Reshaping a nanobody against an ABM domain-containing protein

The starting design was a 121-residue nanobody, modelled against the helical surface of a bacterial ABM domain-containing protein.

Target sequence: MKTPMFASIRKYSGAPTLVEELVKRQDEIKSLLGPIRGFHAYYLLKSSDGALSMTVCEDRAGVEESNRVAATWLKDKLPTFANRAPEITIGELQIHLNGQPVTINA

Starting nanobody: QVQLVESGGGLVQAGGSLRLSCAASGFTSRIIPFWWYRQAPGKEREWVAAIQVSGGSTWYADSVKGRFTISRDNAKNTVYLQMNSLKPEDTAVYYCNVLVMDRNGDYSFYWGQGTQVTVSA

The predicted pose of the binder on its target:
């Protein structure tokens, strides 16, 4: 019997260079999020004026923790991007389909 | 008050080894992970390695993978960085950094003052 997974989507507006700074630090971000119990996946998308990230965990408490950890990290490591809180949406994951493996160049 | 004290830096010839220590004190809540960062003159501070409080998971920057090993003595709240096969490019001030969660679930990062590592050709 599986417990439902949850996702947290963080939308960062007014931050056109944030994605580039986060891509440089992807292994560091892995070390930040990996300790969160139930951490499943992290996705980072470039948007027209900033970034959109998604963290998937095995329960709601995990994604809520990821939001706090992400905000704390941003304030400490990239403070120029911490002036505006992201818009946060949390939802229960209903469909997860895997396609063919792909390599993202980063 | 949370304090981190790095030690073990110094001057070493290329190919040599050093072991850095980071002693943590001044807190009673659980520690999440420890990180090592370094900053060379005129460069941005860069991440080097991380270790998780429980389970012992470790992560390394590509530039040090295979040469550096992070480890922890949980009884002493001390983290170590064993640096082998040192190169002049490893010359930097090395900082430890810790994420601490309080009883309310609030997180804070704390930084040490750094220890100088100089690798001569």

Residues are numbered sequentially along each chain, not by an antibody convention. All structures, and all verdicts on whether a swap helped, hurt or preserved binding, came from computation rather than measurement.

The binder's W35 (CDR1), Y37 and W47 (framework), and Q52 and W59 (CDR2) lay along target D27 to P35, with W35 hydrogen-bonded to target S31 and Y37 to target E28. In CDR3, Y107 and F109 covered the target helix from E65 to D76. Binder Y107, N97 and framework W111 formed hydrogen bonds to target E65, K77 and D76, respectively.

Edited by Q52D + Y107L, the binder was predicted to bind about as strongly as before. D52 still rested on target P35. L107 gave up the tyrosine's contact and hydrogen bond with target E65, but kept V69 and T72 and added R68, perhaps an even trade. The starting design was retained.

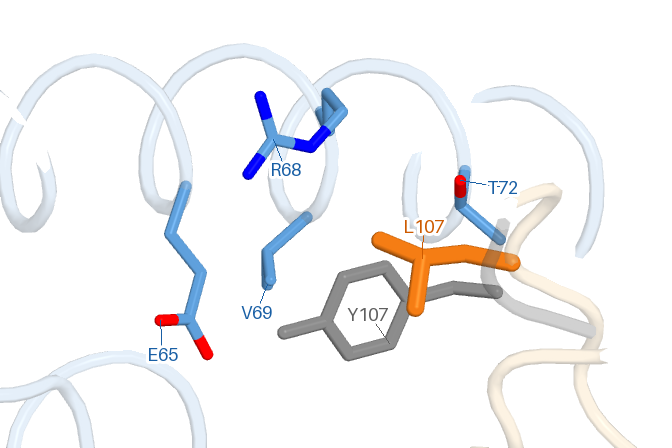
Y107L beside target E65, R68, V69 and T72, with the old side chain gray, the new one orange and target residues blue. Throughout, dashed lines are the polar contacts of just the one model drawn; only those that persist from model to model count as bonds in the text.

With A50V + F109W, predicted affinity fell sharply, and no reliable binding position emerged. A50 in CDR2 had grazed target S31, while F109 had lain against target T72, W73 and D76. Both swaps added bulk, so either might have crowded the interface.

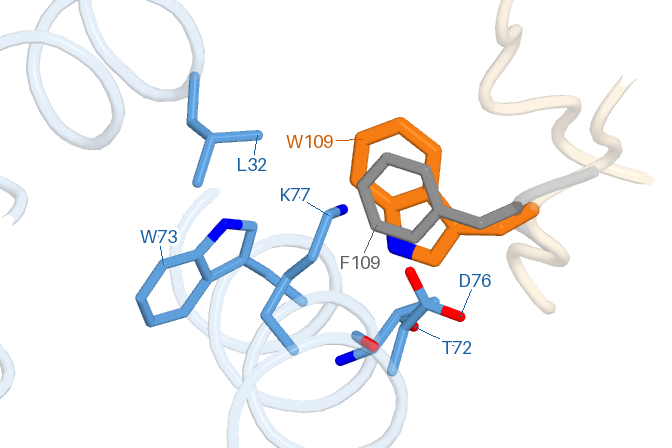
F109W with target L32, T72, W73, D76 and K77.

M101R, in CDR3, counted as an upgrade to predicted binding. The methionine had made no lasting contact, and the arginine merely came near target R68, another positive charge. The contacts did not explain the gain, but this variant became the best design so far.

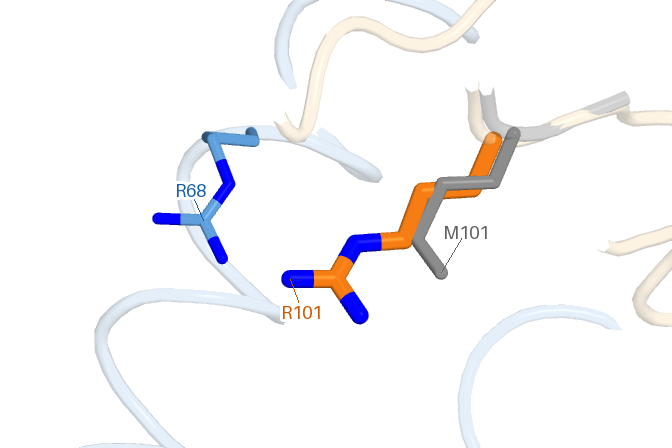
M101R near target R68.

Per the model, Q52Y + R101H probably lowered affinity a great deal. Y52 met target P35 just as glutamine had, while H101 made no consistent contact. Losing the long, charged arginine may have mattered, although the tyrosine could not be cleared of blame.

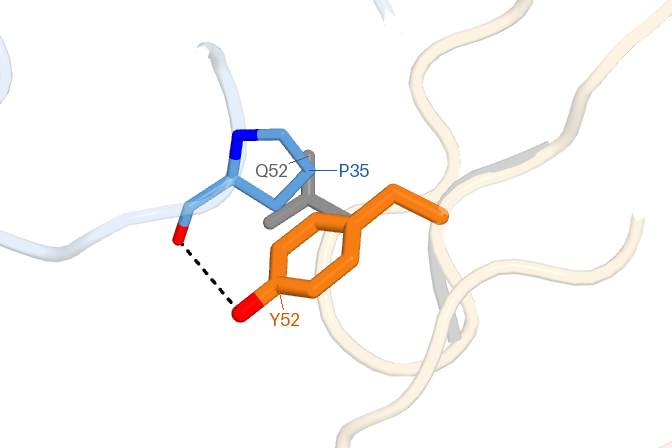
Q52Y beside target P35.

S108L, in CDR3, was expected to make the binder less potent than the best design so far. Serine and leucine both only brushed target T72, so the greasier side chain bought no packing. The contacts gave no reason for the decline.

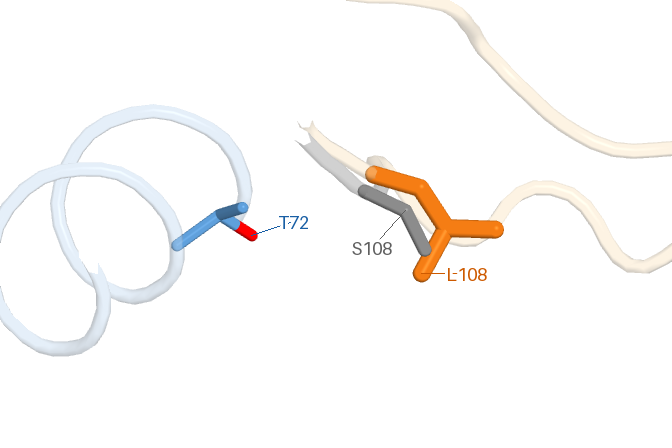
S108L beside target T72.

Given S57R + Y107L, the binder was predicted to bind more strongly. In CDR2, R57 just reached target G34, where serine had held no contact. L107 kept target R68, V69 and T72 but released E65, which now formed a salt bridge with binder R101. Binder L99 lost its packing on target V69, and binder G105 its backbone hydrogen bond to target R68. Removing the tyrosine may have freed E65 for a charged partner, though neither swap was tested alone. Both were carried forward in the new best design so far.

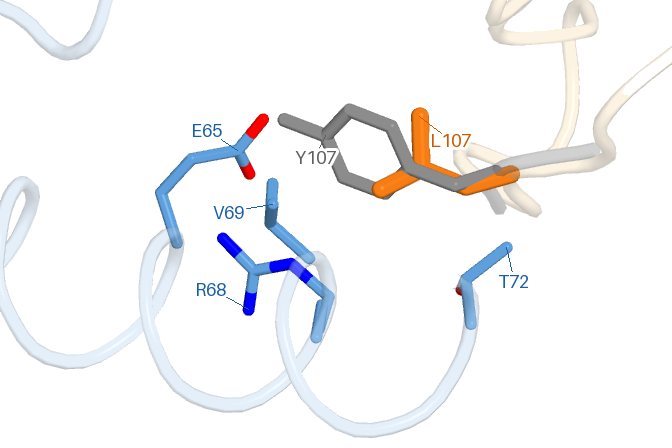
Y107L with target E65, R68, V69 and T72.

Under A50I + N97D, computed affinity dropped steeply, and the model could not place the binder with confidence. Isoleucine may have been too large beside target S31. Aspartate could in principle pair with target K77, the partner of N97, but it also brought negative charge toward target D76. Either swap could have been responsible.

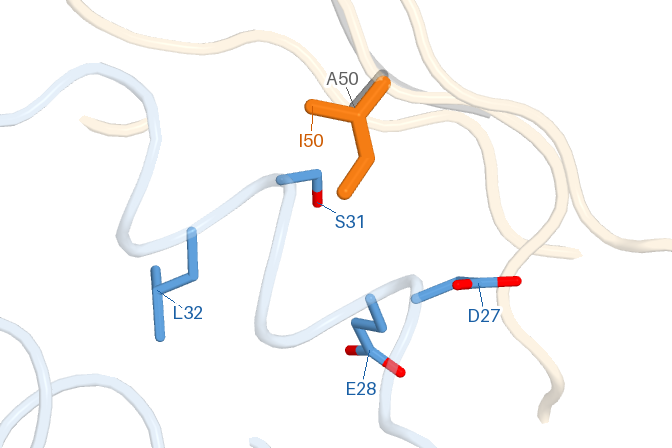
A50I, with the variant laid onto the earlier design's pose, near target D27, E28, S31 and L32.

A50G + L99F amounted to a downgrade in predicted binding. Glycine lost the faint contact with target S31. In CDR3, L99 had only skimmed target V69 and T72, whereas F99 pressed against both and reached L32. More contact did not make the pair better.

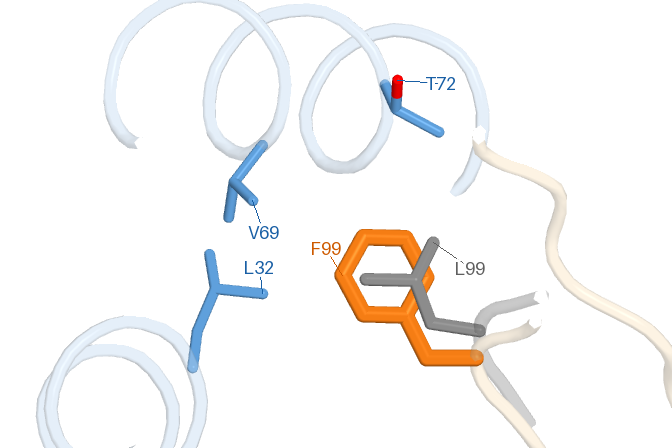
L99F with target L32, V69 and T72.

According to the model, L99A + S108T probably weakened binding severely. Neither new residue kept its predecessor's light touch on the target, and binder L107 lost target R68. Leucine at 99 may have supported the loop, but the two swaps were not separated.

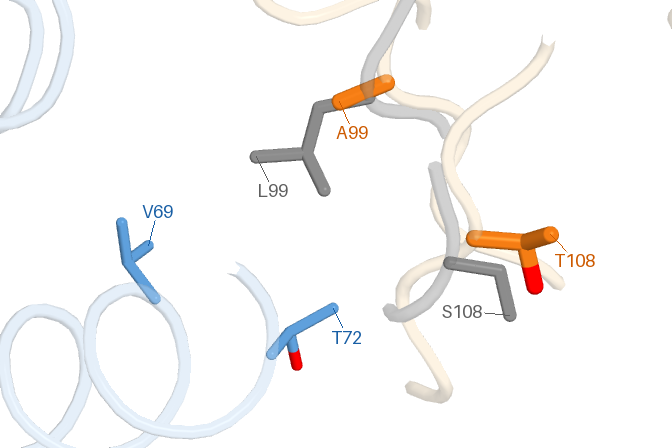
L99A + S108T near target V69 and T72.

A50D + L99I was expected to leave the binder far less potent, and it yielded no dependable pose. The aspartate put negative charge near target D27 and E28, while isoleucine changed the branching beside target V69 and T72. Either could have spoiled the fit.

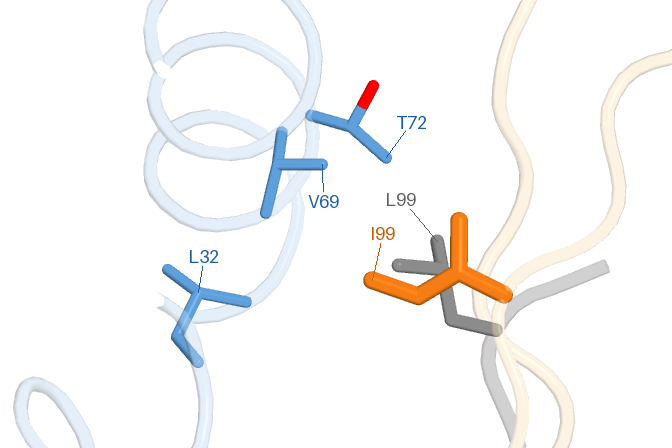
L99I with target L32, V69 and T72.

Edited by L99Y alone, the binder was predicted to bind less strongly. Y99 settled against target V69 and T72, and binder W47, W59 and F109 gained contacts with target S31, G34 and L32, respectively. However, binder R101 lost its salt bridge to target E65, and binder L107 lost target R68 and V69. The ring seemed to gain its place at its neighbours' expense.

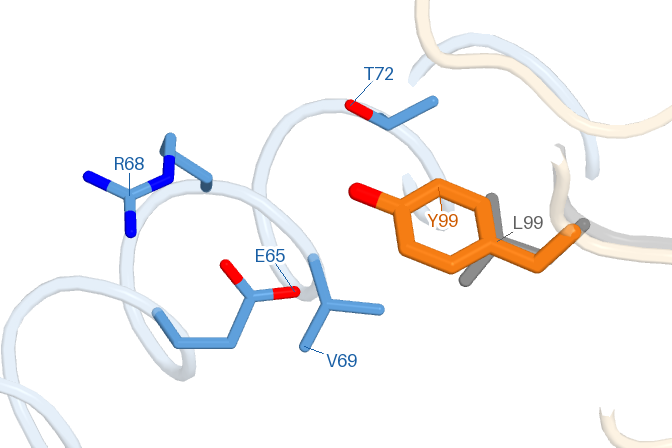
L99Y with target E65, R68, V69 and T72.

With N97G + L107F, modelled affinity was greatly reduced. Glycine gave up the hydrogen bond to target K77, while F107 kept leucine's contacts and added target E65. Since an aromatic residue had served at 107 earlier, the loss of asparagine was the likelier cause.

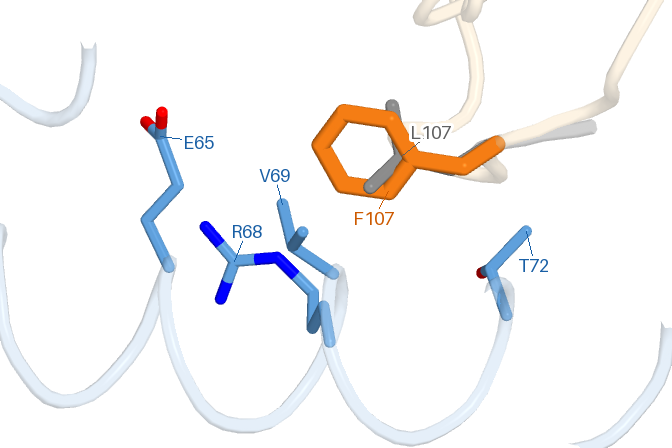
L107F with target E65, R68, V69 and T72.

W59K + L107I registered as a large downgrade to predicted binding. The broad ring of W59 had covered target K30, S31 and P35; lysine lost that packing and set a positive charge beside K30. I107 held target R68 and V69 but lost T72. Both changes plausibly contributed.

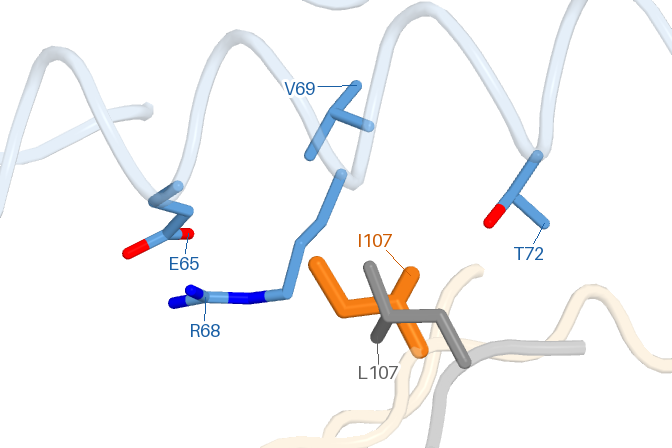
L107I with target E65, R68, V69 and T72.

Per the model, S108K probably left affinity about the same. Lysine, like serine, only grazed target T72. Its flexible, charged side chain may have suited a solvent-facing position better than leucine had. The best design so far kept its serine.

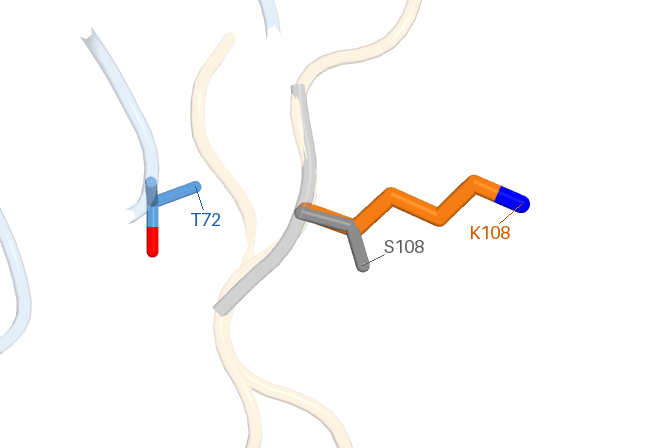
S108K beside target T72.

N97P was expected to render the binder much less potent, with no credible placement on the target. Proline could not reproduce asparagine's hydrogen bond to target K77, and its ring may also have distorted the backbone at the base of CDR3.

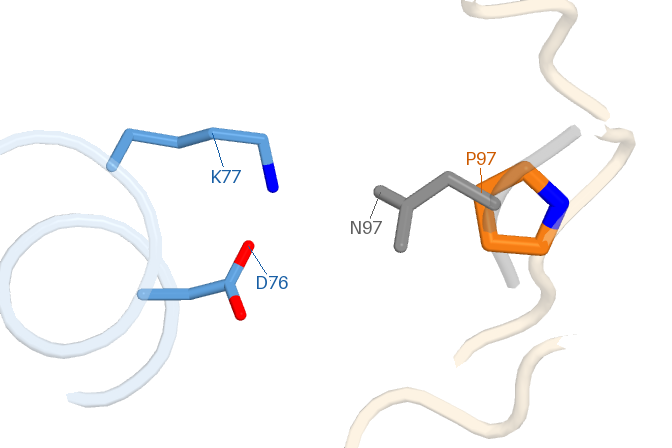
N97P near target D76 and K77.

Given Q52E + R101L, the binder was predicted to bind far less strongly. E52 stayed on target P35, but L101 lost the salt bridge to target E65 and found no substitute. An acid at 52 had been tolerated in an earlier pair, which pointed toward the missing arginine as the cause.

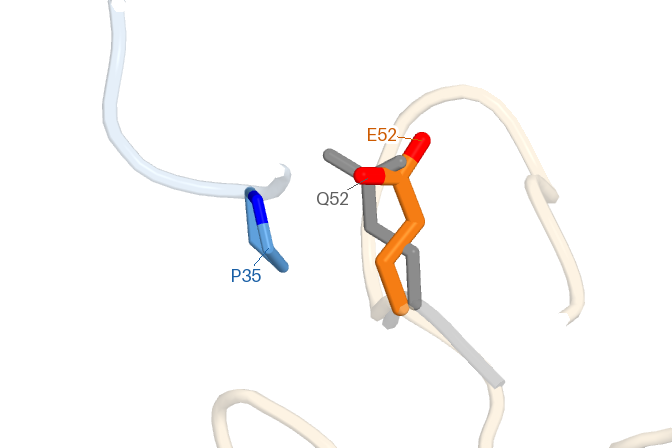
Q52E beside target P35.

With I32M + P33S, in CDR1, predicted affinity rose. Neither position held a stable target contact before or after. Nearby, binder W35 exchanged its hydrogen bond to target S31 for packing on E28 and S31, and binder W59 gained target G34. The pair may have acted indirectly, by letting the loop settle differently. Both swaps were kept.

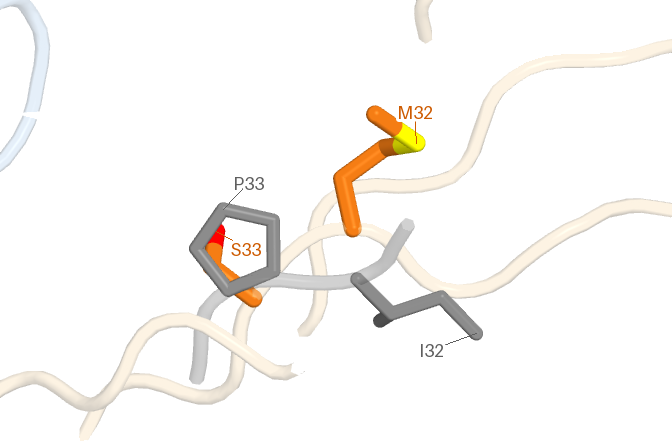
I32M + P33S, with no target residue close enough to be drawn.

That variant was the best overall, carrying I32M + P33S + S57R + M101R + Y107L. Its predicted binding was far better than that of the start, and its interface was modelled with confidence, with binder R57 now hydrogen-bonded to the backbone of target G34.

Final nanobody: QVQLVESGGGLVQAGGSLRLSCAASGFTSRIMSFWWYRQAPGKEREWVAAIQVSGGRTWYADSVKGRFTISRDNAKNTVYLQMNSLKPEDTAVYYCNVLVRDRNGDLSFYWGQGTQVTVSA

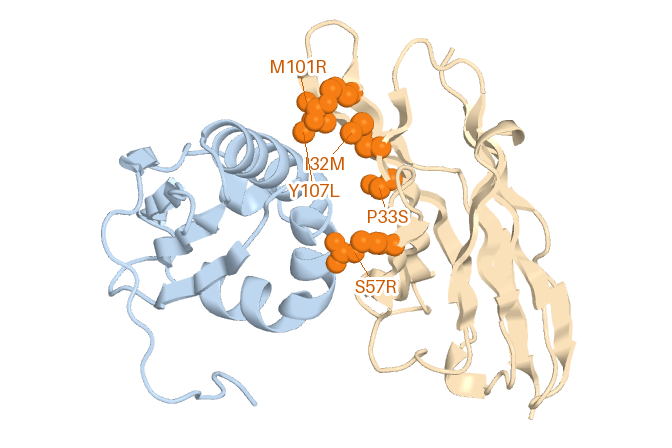
The final complex, with the target pale blue, the binder pale orange and side chains that differ from the start as orange spheres.

The predictions favored a binder with aromatic residues at 35, 37, 47 and 59 along target D27 to P35, and with F109 and W111 over target T72 to K77, although most of these were never varied. They favored polar partners around that core: asparagine at binder 97 for target K77, arginine at 101 for E65 and, less certainly, arginine at 57 for the G34 backbone. Leucine suited binder 107, against target R68, V69 and T72, and no replacement at 99 matched leucine there. Methionine and serine at binder 32 and 33 helped as a pair.

The predictions argued against proline at binder 97, tyrosine at 99 and leucine at 108. Evidence from paired swaps also discouraged replacing binder A50 or R101, and placing lysine at 59 beside target K30. Extra contacts alone were a poor guide, especially when they came at the cost of existing packing or the salt bridge to target E65.